Q: The target is a thioredoxin-like fold domain-containing protein from Lautropia dentalis.

Target sequence: MDGHFEGTPPPVIQYVDKLAGFREGKGAPGDTVYIFFDPRCPYCRAAYNGTRTHVRQGATIKWIPVALLGRREPTPDGKYLDQKGMRLSATILQNGDPAFLERVLGRKEPIETAPAGATVNNLLDNEKMMTLLFQASPDSGDAGVPAALYLDHRTGIARLTTGLSEQVIREDILGKP

Starting binder: PPFFSISLLMRMFNLSDRDIDRLIEALKKLKKNGDDDEVSDVIEELLEILEEIRARRRRARRR

The two are predicted to dock like this:
């Protein structure tokens, strides 16, 4: 377990880089901040809005949706997931246009898209990986959104944080002291 | 920094119908009192979630 958060890049960075999400920027996985988010979450919108300057300046963020906030109901294929969160996430995952990330997450536009079967599975995998990461990192507290996984270049250790205030993002995650 | 905890969400889904009604009413009053935009966004999302839970329970009871 501890060996999964160390390496070049740490294995957990590689695992998370394979998850379905929306990538902004062109950095390698070791220079990417992986943010787990729920499209219905106001704190996730604050994290999105608080990182726009950093992304314009070359930061790399991969936004990994989970559908946590609403009541879970059966999907057409028999899985259980927040239906509204799933359909909002499908807009982000299935279009590939950064404008939809801004519209759904940043501006809270209610643009829902019918989820492909792969999208349902991807959202369940994203939630499972987030759960495993928080279980493996005892110093992170309760699992929740928004959450960021990133490589701390000073130590070479992958770090997992929750609650992404603009100051934390600027000073601890994306900024340099 | 604030976040939505998975464990807290699970507790919300287990509230009684009476507690859900009370919380919805309290949040509506807080929304009307003109709080700042970030607080209003959180209140609005909590209201959406709670009203969704209530609506689902009411539909289930009509069956």
């Amino acid at each position: 377990m501890d060996g999964h958060f160390e390496g070049t890049p740490p294995p957990v960075i590689q695992y998370v880089d394979k998850l379905a999400g929306f990538r902004e920027g062109k950095g390698a996985p070791g220079d990417t901040v992986y943010i787990f988010f729920d499209p219905r979450c106001p704190y996730c919108r604050a994290a999105y809005n608080g990182t726009r300057t950093h992304v314009r300046q070359g930061a790399t963020i991969k936004w990994i949706p989970v559908a946590l906030l609403g009541r879970r109901e059966p999907t057409p294929d028999g899985k259980y997931l927040d239906q509204k969160g799933m359909r909002l996430s499908a807009t982000i995952l299935q279009n590939g246009d950064p404008a939809f990330l801004e519209r759904v997450l940043g501006r809270k536009e209610p643009i829902e898209t019918a989820p492909a079967g792969a999208t349902v599975n991807n959202l369940l995998d994203n939630e499972k990986m987030m759960t495993l990461l928080f279980q493996a990192s005892p110093d992170s507290g309760d699992a929740g959104v928004p959450a960021a996984l990133y490589l701390d270049h000073r130590t070479g250790i992958a770090r997992l944080t929750t609650g992404l205030s603009e100051q934390v993002i600027r000073e601890d995650i994306l900024g340099k002291p | 920094p604030p976040f939505f905890s998975i464990s807290l969400l699970m507790r919300m889904f287990n509230l009684s119908d009476r507690d859900i009604d009370r919380l919805i009413e309290a949040l509506k009053k807080l929304k009307k009192n003109g709080d700042d935009d970030e607080v209003s966004d959180v209140i609005e999302e909590l209201l959406e979630i709670l009203e969704e839970i209530r609506a689902r329970r009411r539909r289930a009871r009509r069956r």

A: All structures and binding outcomes here are predictions, with no measured affinities behind them.

Q: How does the binder mutant I6L/V42L fare?

A: It scores below the starting baseline, with no reliable placement on the target. In the baseline, I6 touches target L68 and A143, and V42 meets target P42 and Y43. Both are branched near the backbone, a shape leucine may not replace well.

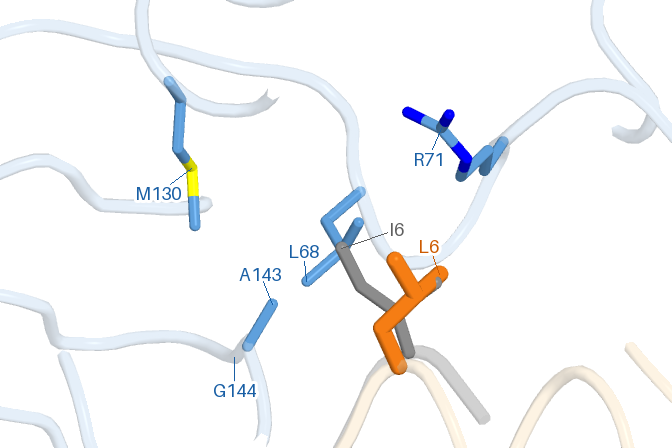
I6L near target L68, M130 and A143, with the old side chain gray, the new one orange and target residues blue. The close-ups each come from a single predicted structure, whose polar contacts are dashed; the text goes by what most predictions agree on, which may be fewer bonds.

Q: What about D41Q/E45Q?

A: Predicted affinity decreases, and the binding geometry becomes uncertain. D41 rests against target P42, while E45 forms a salt bridge with target R40. Neutral glutamine cannot supply that charge, a plausible cost.

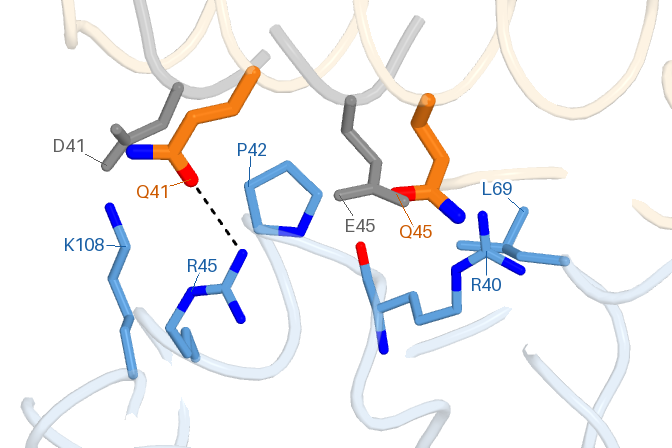
D41Q/E45Q beside target R40, P42 and R45.

Q: And F3L/E45Q?

A: Predicted binding is weaker, without a dependable pose. Besides neutralizing E45, this removes a ring that lies across target D142, G144 and T162. Either loss could matter.

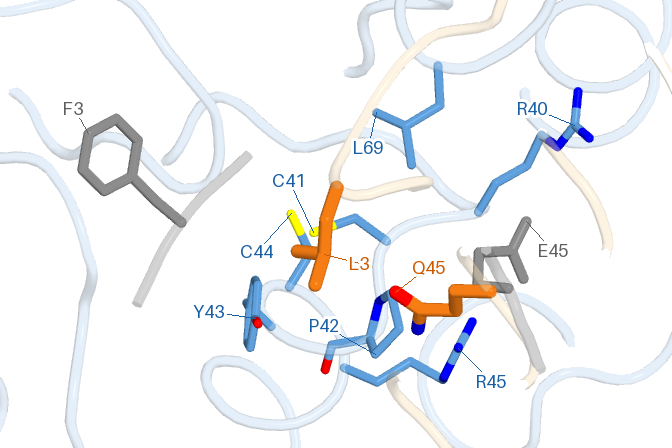
F3L/E45Q overlaid on the baseline pose, near target R40, P42 and Y43.

Q: What does E45Q/E48D do?

A: It scores below the baseline and has no trustworthy placement. E48 pairs with target K84, and the shorter aspartate may not reach, so two salt bridges could be compromised.

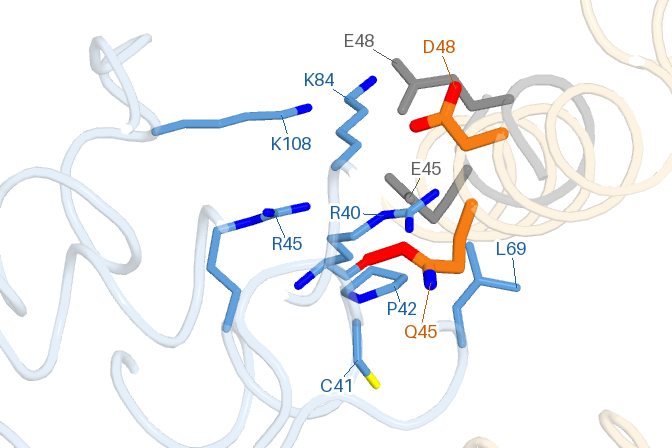
E45Q/E48D with target R40 and K84.

Q: How about F3K/I49F?

A: Predicted affinity decreases, leaving the pose unresolved. Lysine lacks F3's flat contact surface, and phenylalanine may crowd target L69, which I49 touches.

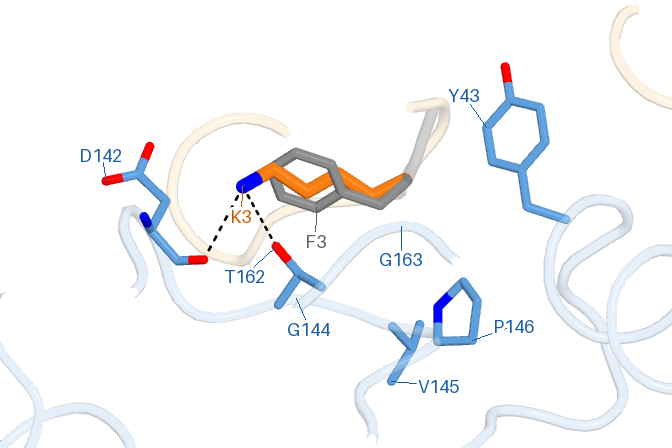
F3K near target D142, G144 and T162.

Q: What happens with P1G/L9Y?

A: Predicted binding weakens, and no clear arrangement emerges. P1 sits against target G163 and S165, and L9 against target L68 and L69. Glycine may loosen the tip, while tyrosine may fit poorly against those leucines.

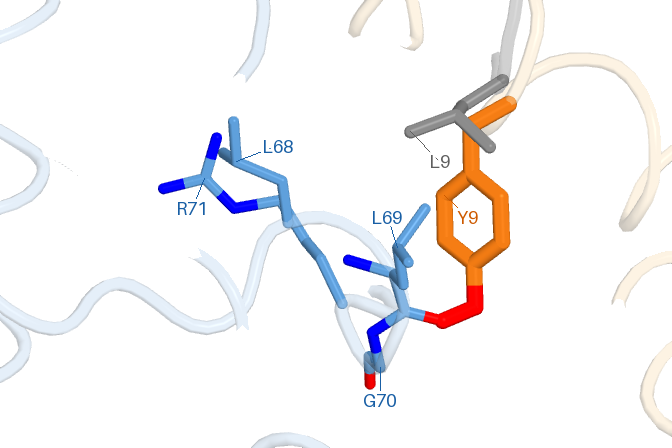
L9Y beside target L68 and L69.

Q: And P2H/I6V?

A: This mutant scores below the baseline, its position on the target uncertain. It replaces the proline touching target Y43 and shortens I6, possibly thinning the hydrophobic contact with target L68.

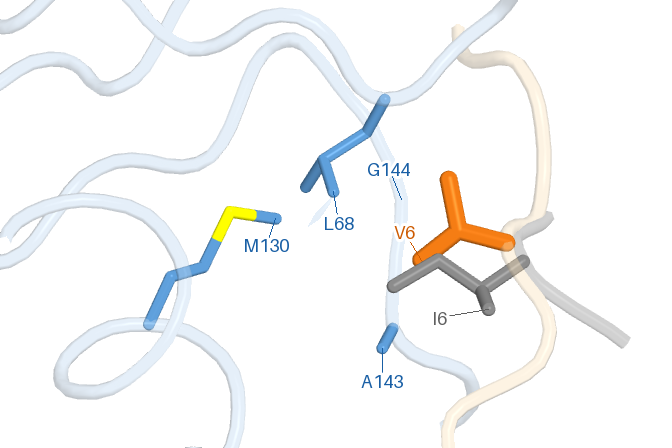
I6V near target L68, M130 and A143.

Q: What comes of F3I/E45D?

A: Predicted affinity decreases, with no convincing pose. Position 3 loses its ring, and aspartate, though still negative, may be too short to pair well with target R40.

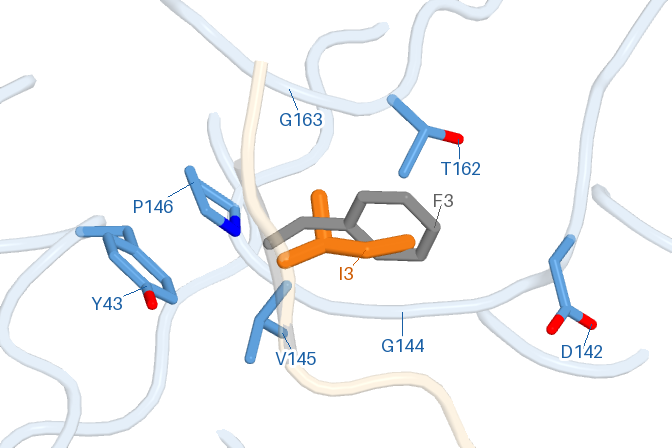
F3I beside target D142, G144 and T162.

Q: How does D41M/V42I do?

A: Predicted binding is weaker, and the complex is poorly defined. Both original residues touch target P42, and V42 also meets target Y43. Larger side chains may not fit there.

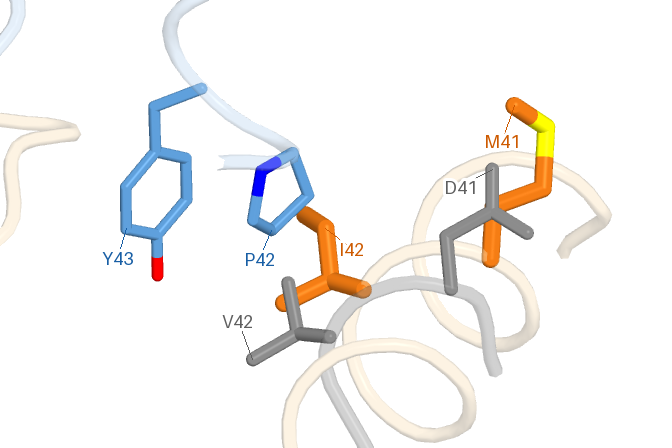
D41M/V42I with target P42 and Y43.

Q: What about F3Y/R56E?

A: It scores above the baseline and replaces it. Y3 keeps an aromatic ring against target D142 and T162, touches G163 in place of G144, and adds a hydrogen bond to D142. E56 still touches target R71 but trades a salt bridge with target E73 for a like-charge encounter. That makes tyrosine the likelier source of the gain, though neither change appears alone.

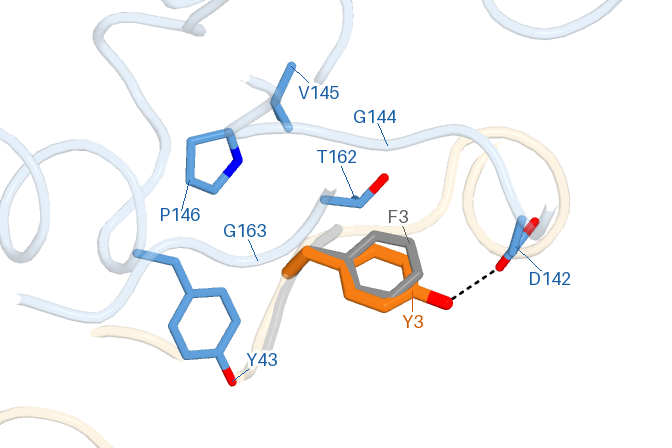
F3Y among target D142, T162 and G163.

Q: From that baseline, what does S7Y/D41Y do?

A: Predicted affinity decreases sharply, and no pose can be trusted. In this baseline, S7 only grazes target D142, while D41 touches target P42 and pairs with target R45. Tyrosine forfeits that salt bridge, and either new ring may be too bulky.

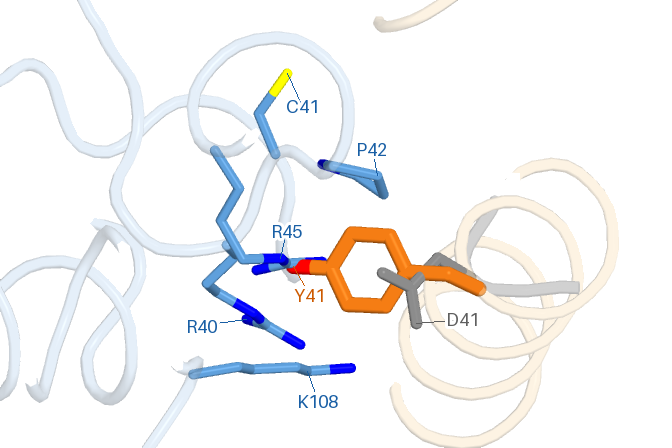
D41Y overlaid on the baseline pose, near target P42 and R45.

Q: And P2H/E56F?

A: Predicted binding is stronger, so both changes carry forward. Position 2 shifts from target Y43 to S165, and P1 loses contact with target G163. F56 stays against target R71, where an aromatic ring suits arginine's flat charged group, and the like-charge pairing with target E73 disappears. That relief may explain the gain, since P2H also appears in an earlier, lower-scoring mutant.

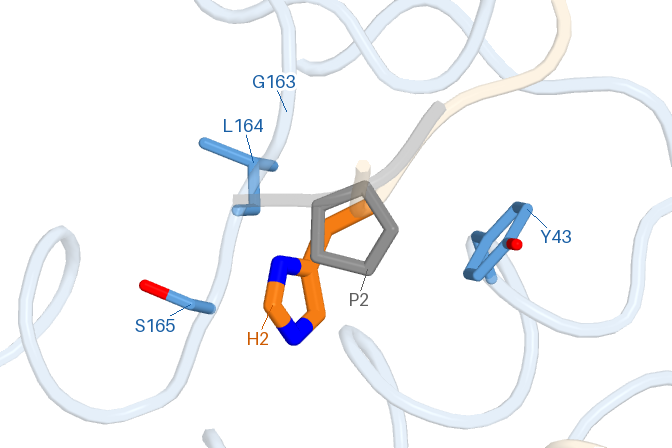
P2H near target Y43, G163 and S165.

Q: How does F13L/F56I compare?

A: It scores below the baseline. L13 keeps target R71 but loses F13's contact with target G70, while I56 touches target R71 and E73. This arginine-bearing loop may prefer flat rings, although the two effects cannot be separated.

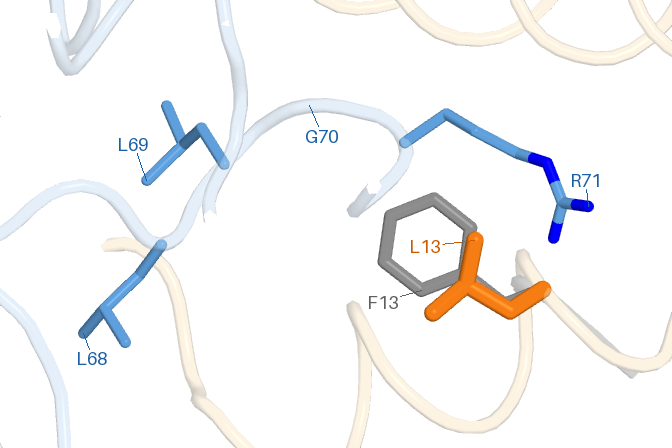
F13L beside target G70 and R71.

Q: What happens with F4I/I49V?

A: Predicted affinity increases, making this the baseline. I4 gives up target P42 but retains C41, Y43, L69 and the backbone hydrogen bond with V145. V49 still touches target L69. Elsewhere, H2, I6 and L9 gain contacts with target G163, M130 and L68 respectively, and E52 no longer lies close to the like-charged target D82. F13 loses target R71, and E45 loses target P42. The smaller side chains may let the binder settle more comfortably.

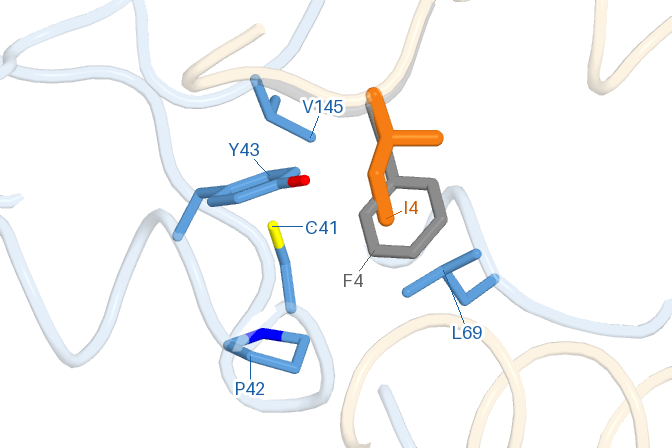
F4I among target C41, Y43, L69 and V145.

Q: What about E45D/E52Q?

A: Predicted binding is much weaker, with no credible placement. Both glutamates form salt bridges with target R40. Shortening one and neutralizing the other probably undermines that charged anchor.

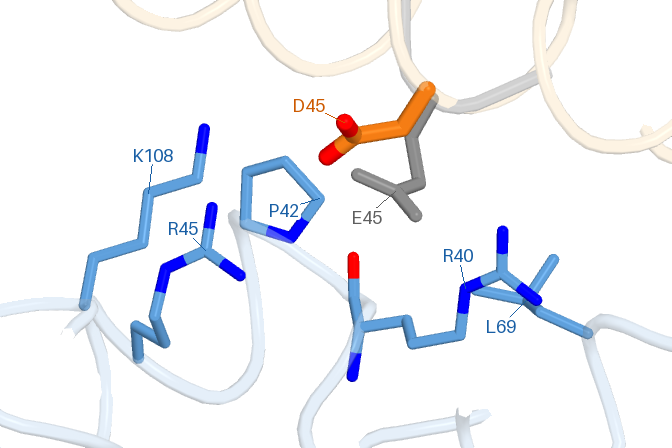
E45D overlaid on the baseline pose, near target R40 and P42.

Q: And F13Y/R59L?

A: It scores about level with the baseline, which stays. F13 touches target G70 and R72, whereas Y13 rests on target R71 and hydrogen-bonds to the backbone of L68, G70 and R71. V49 gains target G70, and neither residue at binder position 59 makes lasting contact. The new bonds may merely offset the cost of stripping water from the hydroxyl.

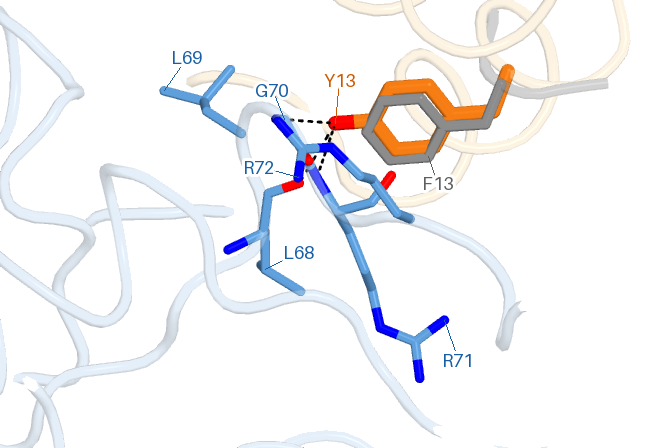
F13Y along target L68, G70, R71 and R72.

Q: How does P1Q/S5P fare?

A: Predicted affinity decreases. P1's backbone hydrogen bond to target Y43 and S5's hydrogen bond to target D142 give way to glancing contacts, and proline has no hydroxyl to replace serine's. I6 also loses target M130, and E52 again approaches target D82. Together, these suggest a less well seated binder loop.

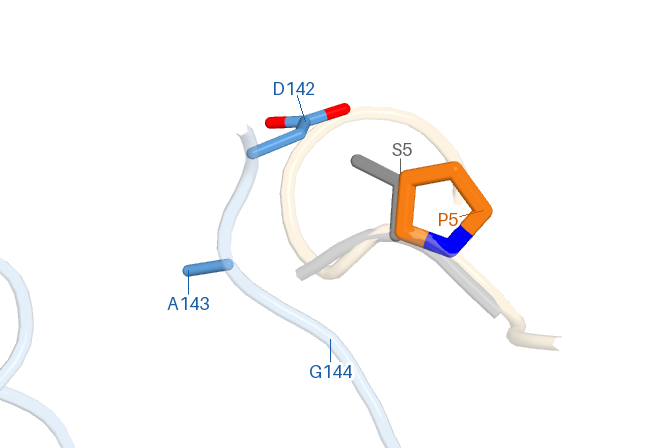
S5P beside target D142, A143 and G144.

Q: Which design is best overall?

A: The one carrying P2H/F3Y/F4I/I49V/R56F, which scores far above the start and has a confidently predicted interface.

Its sequence: PHYISISLLMRMFNLSDRDIDRLIEALKKLKKNGDDDEVSDVIEELLEVLEEIRAFRRRARRR

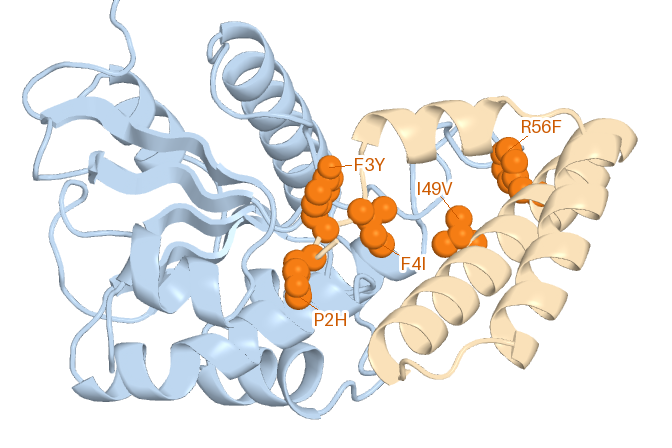
The final complex, with the target pale blue, the binder pale orange and side chains that differ from the start as orange spheres.

Q: What does this target want from a binder?

A: The predictions favor an N-terminal segment whose backbone hydrogen-bonds to target V145 and A143 through binder positions 4 and 6. Around those bonds, they favor tyrosine at 3 and serine at 5 for target D142, isoleucine at 4 and 6, and leucine at 9 against target L68 and L69.

On the binder's third helix, compact residues at 41, 42 and 49 suit target P42, Y43 and L69, while glutamates at 45, 48 and 52 engage target R40 and K84. Aromatic rings at 13 and 56 suit the target's G70 to R72 loop.

The predictions argue against shortening or neutralizing those glutamates, enlarging the compact residues, removing the rings at 3, 13 and 56, or placing proline at 5. Because every mutant pairs two changes, these preferences for individual positions remain inferences.